# Minibinder mutations against a cupredoxin domain-containing protein

A loop leucine set among aspartates and glutamates was the most distinctive residue of the site on the target, a cupredoxin domain-containing protein from a Geodermatophilaceae bacterium. All structures and binding effects described here were computed, and none was measured.

Target sequence: MLVGCGGGGGEDTGGDDGEAAGTITIADFAYGEPLTVAPEALIRVVNEDSASHDVDATDGTSFNTDLLGQGEELTFNAPSEEGTYDFTCSEHPQMSGQLIVAA

Starting binder, 79 residues: DNYYYHLYLKISKIIRRFRLQLVEGKSDKLREIVKNFLDFQLKEYKKEKEENGGKISKKYVIYFLIINIIFISIIILLL

Structure prediction before any mutation:
């Protein structure tokens, strides 16, 4: 049985994913203001820092992305359940952000 | 989904964080060497993942662990 979390892992091959409901832009070791999106909405993440960053839900299961190097971006899907999801960077735990899922 | 991809994600993030912390406060040259190697490993990982349809093999995880054990050992000797 696969024990990995079922959350949306990002794919670097974004391409033709259509419009994202929101974008998390990582700059100056910060995620910016909380983003509010609908359940399962497509979220784009862009890393403008030279350091690598990711987006990991603090609950450990809701979403967990690959690391992004400088200038890289990925997409992931917001959780299905409404709520407020705190997240952090796995390499820089002082970085924190919030994703708000509301219909 | 791919068990070894999720295992890689967890392990690689712990190892990367440890390597960055290991050289914290050391010379700029040593920190740059560690950063460049980490960036190189990240690029090679993404290439491997893409070539395998978003999956990561057991062999890749084993080789990743071996390479990082060797690299960490070398860095500790230089501290």
């Amino acid at each position: 049985m696969l024990v990995g979390c079922g959350g949306g892992g990002g794919e670097d091959t974004g391409g033709d994913d259509g419009e994202a409901a929101g974008t998390i832009t990582i700059a100056d070791f910060a995620y910016g203001e909380p983003l509010t999106v609908a359940p399962e909405a497509l979220i784009r993440v862009v890393n403008e820092d030279s350091a690598s960053h990711d987006v990991d839900a603090t609950d450990g299961t809701s979403f967990n992305t690959d690391l992004l190097g400088q200038g890289e971006e990925l997409t992931f899907n917001a959780p299905s359940e409404e709520g407020t999801y705190d997240f952090t960077c796995s390499e820089h735990p002082q970085m924190s952000g919030q994703l708000i899922v509301a219909a | 989904d791919n068990y070894y991809y999720h295992l890689y994600l967890k392990i690689s993030k712990i190892i990367r964080r440890f390597r960055l912390q290991l050289v914290e406060g050391k010379s700029d040259k040593l920190r740059e060497i560690v950063k460049n190697f980490l960036d190189f490993q990240l690029k090679e990982y993404k290439k491997e993942k893409e070539e395998n349809g978003g999956k990561i093999s057991k062999k890749y995880v084993i080789y990743f662990l071996i390479i990082n054990i060797i690299f960490i050992s070398i860095i500790i000797l230089l501290l």

Each mutant was made from the running best and compared with it. The starting binder, which held that place first, could not be placed reliably on the target, so no contacts could be assigned to its residues.

1. E50D shortened an acidic side chain in the binder's second helix. The mutation was annotated as roughly neutral for predicted affinity and was not kept. The binding mode remained uncertain, and keeping the negative charge may have made this too small a change to matter.

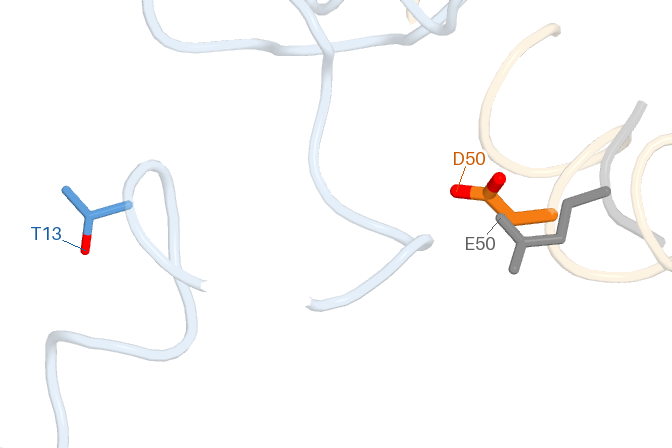
E50D near target T13, with the old side chain in gray, the new one in orange and target residues in blue. Dashes in these pictures mark polar contacts in a single prediction; the description keeps to bonds found in a majority of the models.

2. L42S put a small polar residue in helix 2, and G54H replaced a loop glycine with histidine. Carrying both, the binder was predicted to interact more weakly than the running best. It found no settled position on the target. Lost hydrophobic surface or lost loop flexibility could have been responsible.

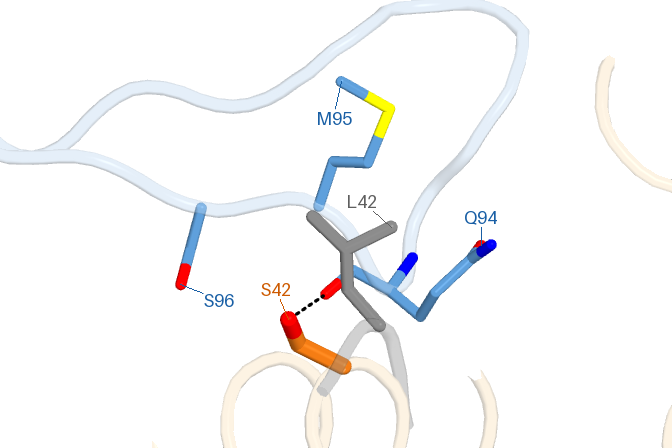
L42S with target Q94, M95 and S96, the old binder superimposed on the new pose.

3. Y5K exchanged an aromatic ring in helix 1 for a flexible, positively charged chain. According to the structural model, it decreased binding. The placement stayed unresolved, but adding a positive charge here was evidently not enough to engage this acidic target.

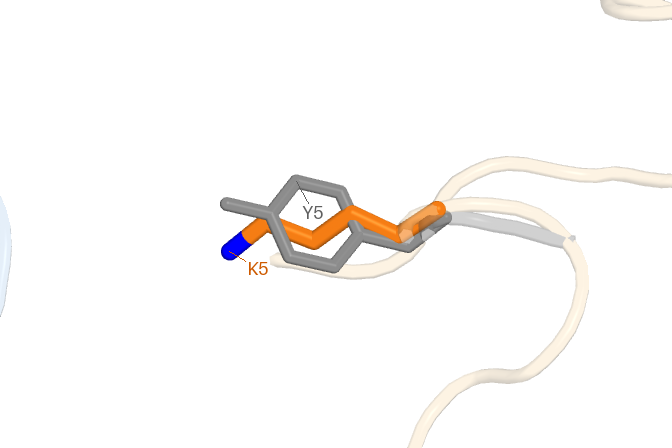
Y5K, the old binder superimposed on the new pose, with no target residue near enough to draw.

4. L42V put a shorter, beta-branched hydrophobic residue in helix 2. It was a predicted loss for binding. No dependable contacts emerged. Valine, like serine, is smaller than leucine and less favorable in a helix, and either property may have counted.

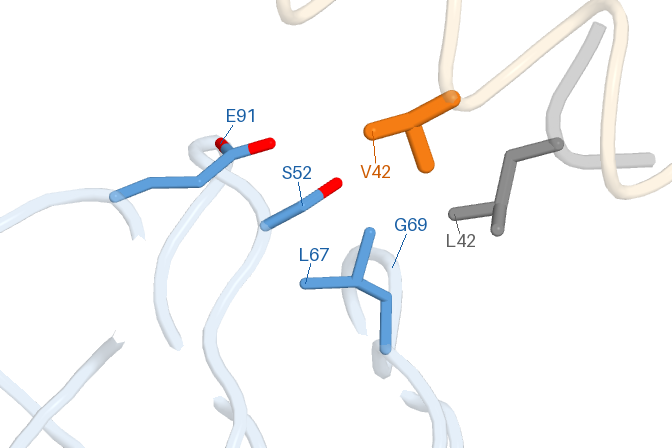
L42V with target S52, L67, G69 and E91.

5. G54Q gave the binder's loop glycine a polar side chain. Against the running best, this mutant lost on predicted affinity. There was no defined interface to explain the loss, though the loop may have needed backbone angles that glycine adopts most easily.

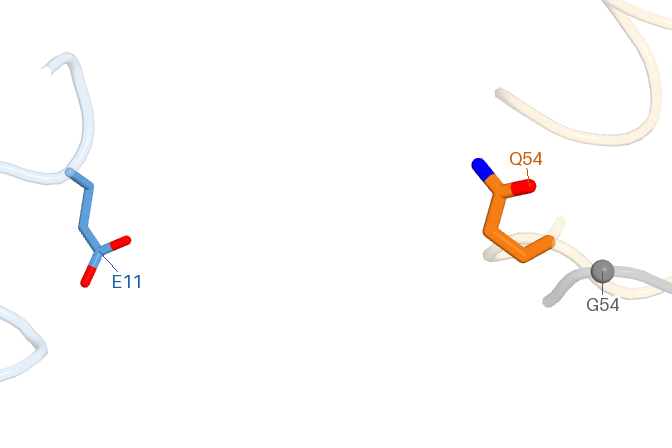
G54Q with target E11.

6. Y5W enlarged an aromatic residue in helix 1, and L9E made the leucine one turn along acidic. The pair was annotated as affinity-reducing in the prediction. The complex remained poorly defined. A new carboxylate might have been repelled by the acidic target, but the two effects were not separated.

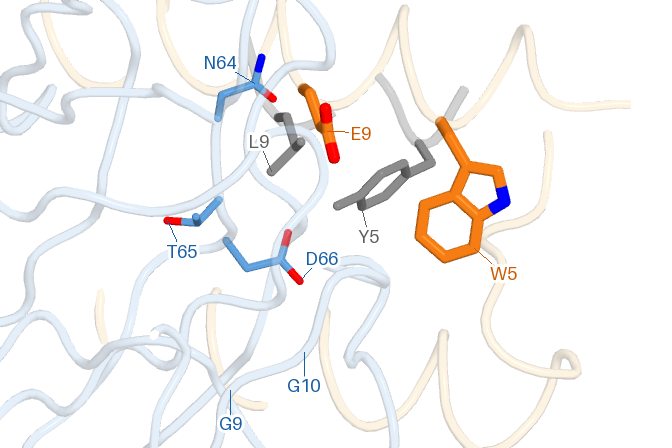
L9E and Y5W with target G9, G10, N64, T65 and D66.

7. Y45R replaced a tyrosine in helix 2 with arginine. With this mutation, the modelled interaction about matched that of the running best, which stayed in place. Neither design docked convincingly, so the tie said little about which side chain suited the position.

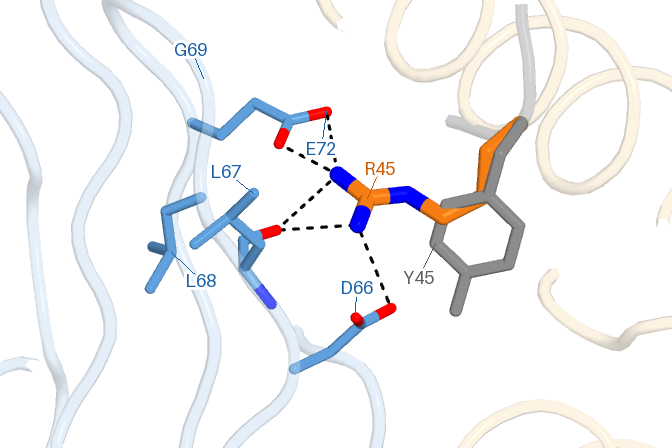
Y45R with target D66, L67, L68, G69 and E72, the old binder superimposed on the new pose.

8. L42F introduced a bulky aromatic ring into helix 2. In the structural model, it reduced binding, and the binder's position was still unclear. Since both larger and smaller residues had now done worse, leucine's shape seemed to matter more than hydrophobicity alone.

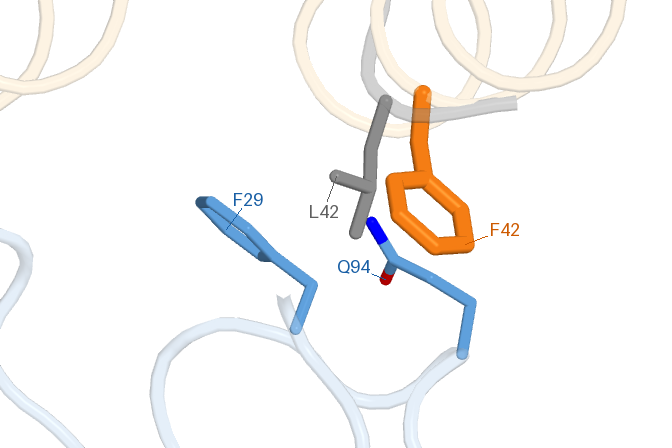
L42F with target F29 and Q94, the old binder superimposed on the new pose.

9. L20P placed a proline in helix 1. The mutation was a computed loss for binding. No trustworthy contacts were available, but proline lacks the backbone amide hydrogen used in helical hydrogen bonds and may have distorted the helix.

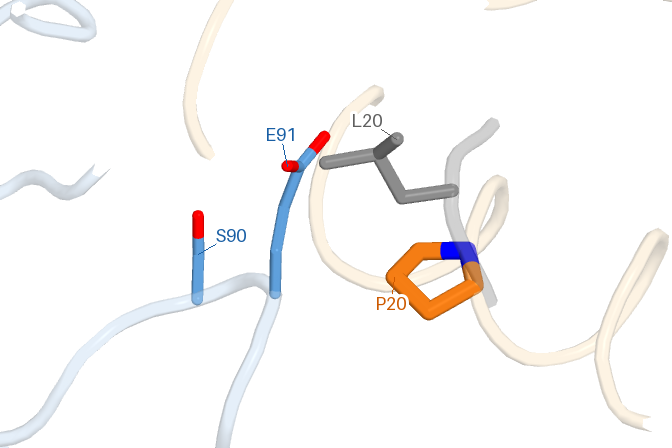
L20P with target S90 and E91, the old binder superimposed on the new pose.

10. L42M swapped the helix 2 leucine for an unbranched side chain of similar size. Compared with the running best, still the starting binder, it lost on expected affinity. The interface was again undefined, though a loss from so mild a change fitted a preference for leucine's particular shape.

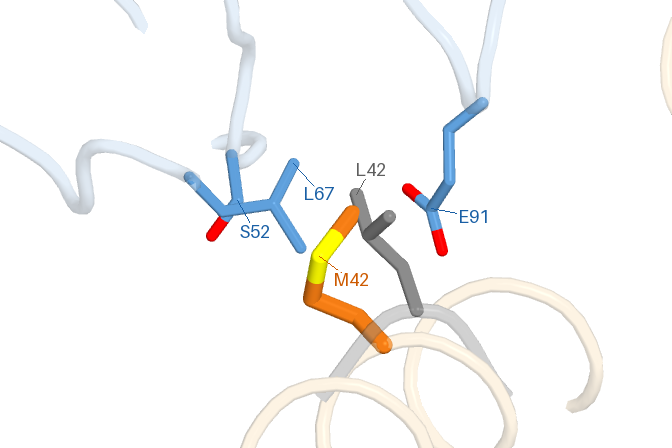
L42M with target S52, L67 and E91, the old binder superimposed on the new pose.

11. D1Q removed an acidic side chain from the binder's N-terminus, and Y5W put tryptophan in helix 1. The pair was annotated as strongly affinity-enhancing in the prediction and became the running best. The binder now took up a well-defined position, in which its W5 grazed target D66 and its Q1 made no lasting contact. These contacts hardly explained so large a gain. Less negative charge and a larger ring may both have helped. Y5W had also been present in mutant 6, so the accompanying mutation mattered, but neither D1Q nor Y5W was tried alone.

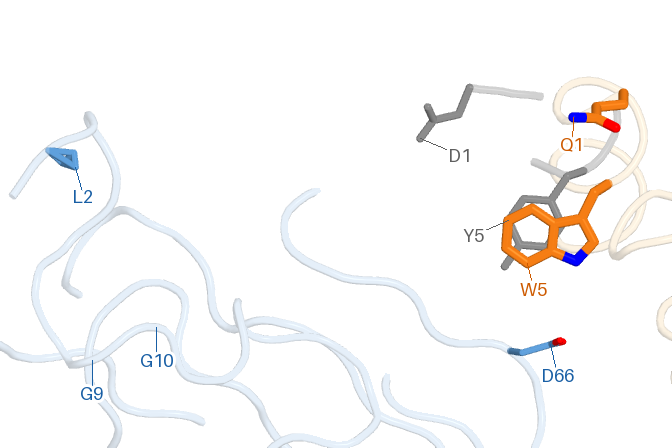
Y5W and D1Q with target L2, G9, G10 and D66.

12. K13R and Y45N changed one residue in each of the first two helices. Binder K13 had formed salt bridges with target D54 and D56, hydrogen-bonded to the T65 backbone and rested against L67 and S90. Binder Y45 had lain against target D66 and hydrogen-bonded to it. Carrying both mutations, the binder formed a far weaker predicted interaction than the running best and lost its defined placement. Arginine kept the charge, but its broad guanidinium group may not have fitted where lysine's compact tip did. Asparagine may also have been too short to reach target D66.

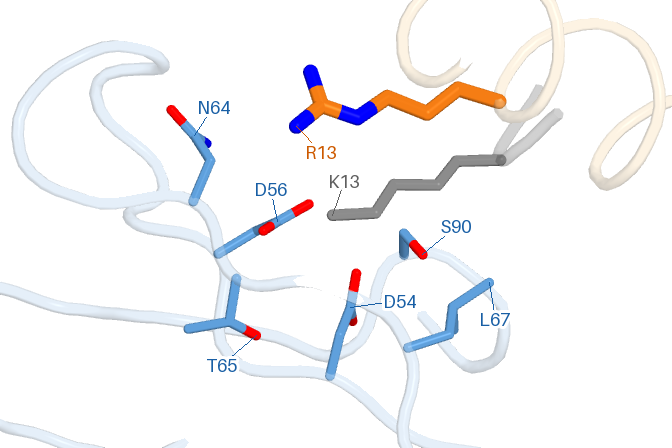
K13R with target D54, D56, N64, T65, L67 and S90, the mutant overlaid on the earlier design's pose.

13. L9D and K13R both altered helix 1. Binder L9 had leaned on target D66, while K13 had paired with target D54 and D56. According to the structural model, the mutations sharply decreased binding, leaving no reliable arrangement of the complex. An aspartate beside target D66 would be expected to repel it. K13R was shared with the previous mutant, which cast suspicion on it without isolating its effect.

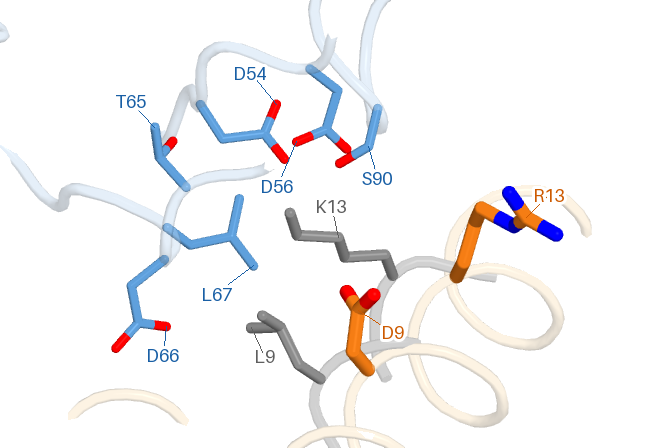
K13R and L9D with target D54, D56, T65, D66, L67 and S90, the mutant overlaid on the earlier design's pose.

14. L42I and K49H both altered helix 2, where L42 had made hydrophobic contact with target L67 and K49 a salt bridge with target D66. Together they were a large predicted loss for binding, and the binder could no longer be positioned with confidence. Histidine, shorter and mostly uncharged, probably could not sustain the salt bridge. Isoleucine's branching near the backbone may also have spoiled the fit against target L67.

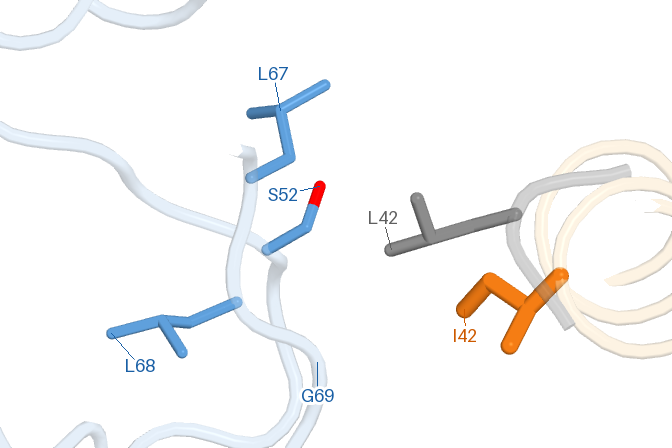
L42I with target S52, L67, L68 and G69, the mutant overlaid on the earlier design's pose.

15. L42V was combined with K46Y in helix 2. Binder L42 had sat against target L67, and binder K46 had hydrogen-bonded to that residue's backbone and formed a salt bridge with target E72. Against the running best, the mutant lost heavily on predicted affinity. No clear binding mode survived. Tyrosine could not supply the charge for the salt bridge, and valine had already done worse alone in the starting binder, so both plausibly contributed.

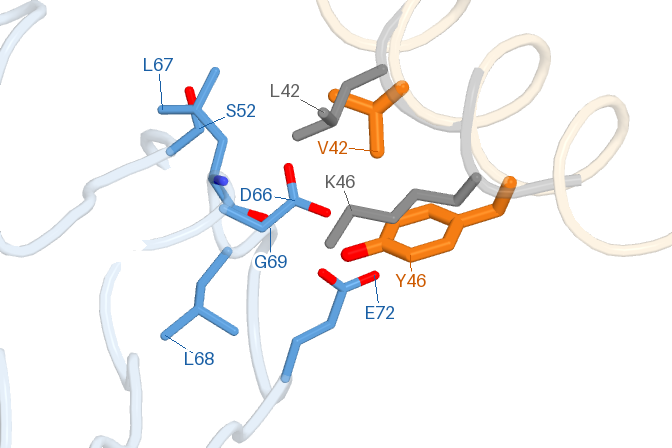
K46Y and L42V with target S52, D66, L67, L68, G69 and E72, the mutant overlaid on the earlier design's pose.

16. K13I and R17T replaced two basic residues in helix 1 with neutral ones. Binder K13 had bridged target D54 and D56, and binder R17 had lain across target E91 and P93. The pair was annotated as severely affinity-reducing in the prediction, and the placement became uncertain. Isoleucine would have left the target aspartates without their positive partner, and two beta-branched residues may have weakened the helix. The share of each mutation remained unknown.

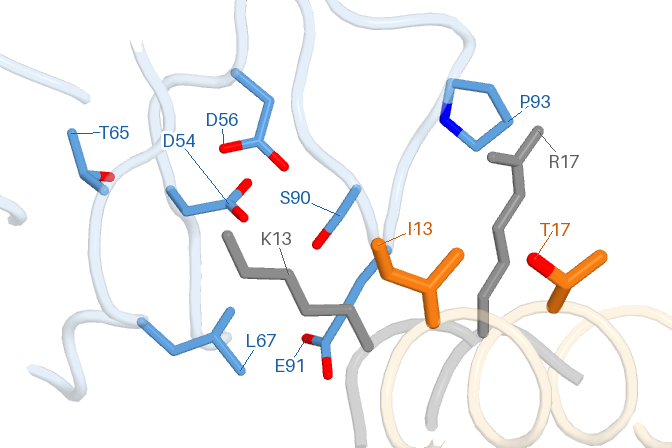
K13I and R17T with target D54, D56, T65, L67, S90, E91 and P93, the mutant overlaid on the earlier design's pose.

17. R19M replaced a helix 1 arginine that had made no consistent contact with the target. Carrying it, the binder formed a stronger predicted interaction than the running best, and R19M was kept alongside D1Q and Y5W. The methionine had no regular partner on the target either, and binder R17 lost its packing against target E91. The contacts did not explain the gain, which may have arisen within the binder itself.

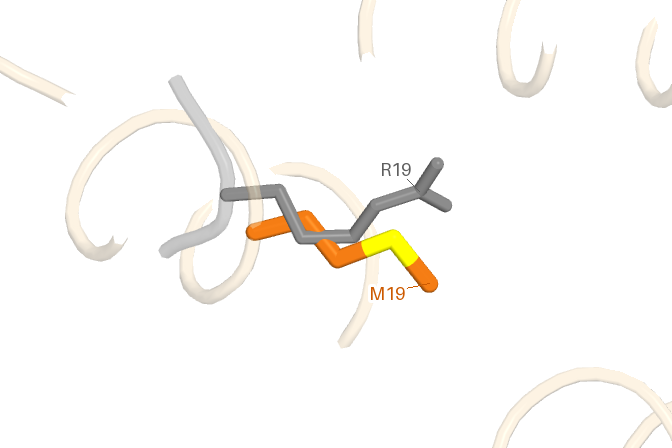
R19M, with no target residue near enough to draw.

18. K35E reversed the charge of a helix 2 residue that had only brushed target S50. According to the structural model, it greatly increased binding, and this mutant became the running best. Binder E35 made no persistent target contact, but binder K13 now packed against target D54 as well as forming a salt bridge with it. The benefit was probably indirect. Glutamate may have paired with binder R31, one turn away, and steadied the helix.

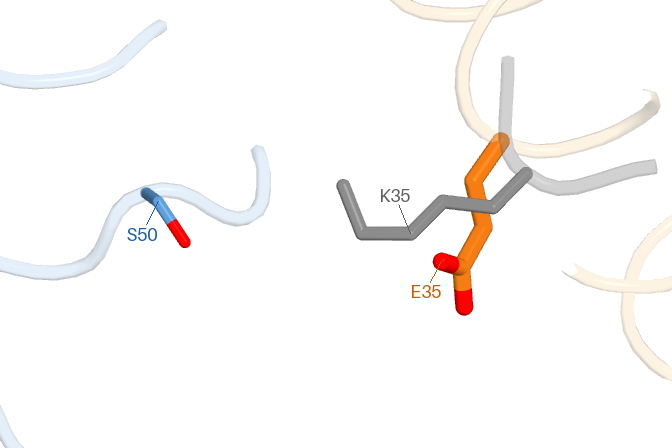
K35E with target S50.

19. H6W put tryptophan next to binder W5, replacing a helix 1 histidine with no stable target contact. It was a large predicted loss for binding and was not kept. The new ring touched target N64 only lightly, while binder W5 lost its packing against target D66. A second bulky ring may have displaced the first while offering little in return.

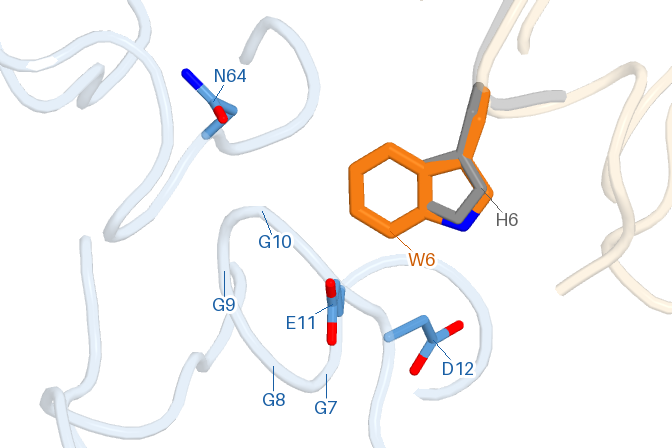
H6W with target G7, G8, G9, G10, E11, D12 and N64.

The best design overall was mutant 18, which carried D1Q, Y5W, R19M and K35E. It was predicted to bind far better than the starting binder, and its interface was modelled with confidence.

Final sequence: QNYYWHLYLKISKIIRRFMLQLVEGKSDKLREIVENFLDFQLKEYKKEKEENGGKISKKYVIYFLIINIIFISIIILLL

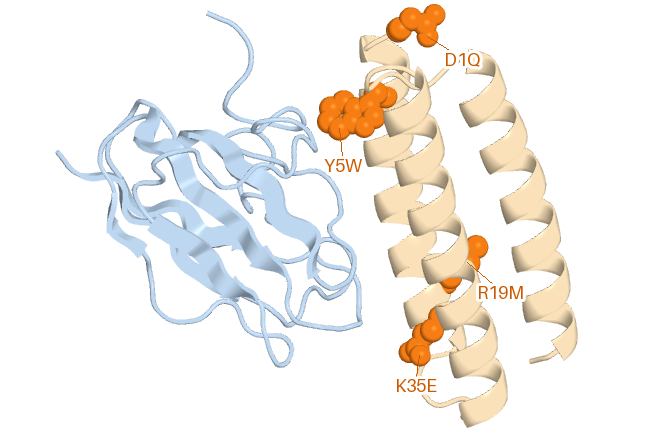
The whole final complex, with the target in pale blue, the binder in pale orange and side chains that differ from the start as orange spheres.

The predictions favored a binder that covered target L67 and met the surrounding acids with basic side chains. On helix 1, this meant a lysine at position 13 to reach target D54, D56 and the T65 backbone. Binder R16 added a salt bridge to target E91, a hydrogen bond to S52 and packing against L67. Binder W5 supplied a broad ring against target E11 and D66, while binder L9, R17 and L20 offered packing surface to target D66, P93 and E91, respectively.

On helix 2, the predictions favored leucine at position 42 against target L67, tyrosine at 45 and lysine at 49 for target D66, and lysine at 46 for target E72 and the L67 backbone. Apart from L42, support for these interface choices came mostly from modelled contacts and double mutants. Positive charge was not favored everywhere: at positions 19 and 35, where it had no acidic partner on the target, methionine and glutamate did better. The changes to avoid, as predicted, were replacing L42 or G54 and putting lysine at 5, tryptophan at 6 or proline at 20. On the less direct evidence of paired mutations, the predictions also disfavored acids at position 9 and changes to the binder lysines that formed salt bridges with the target.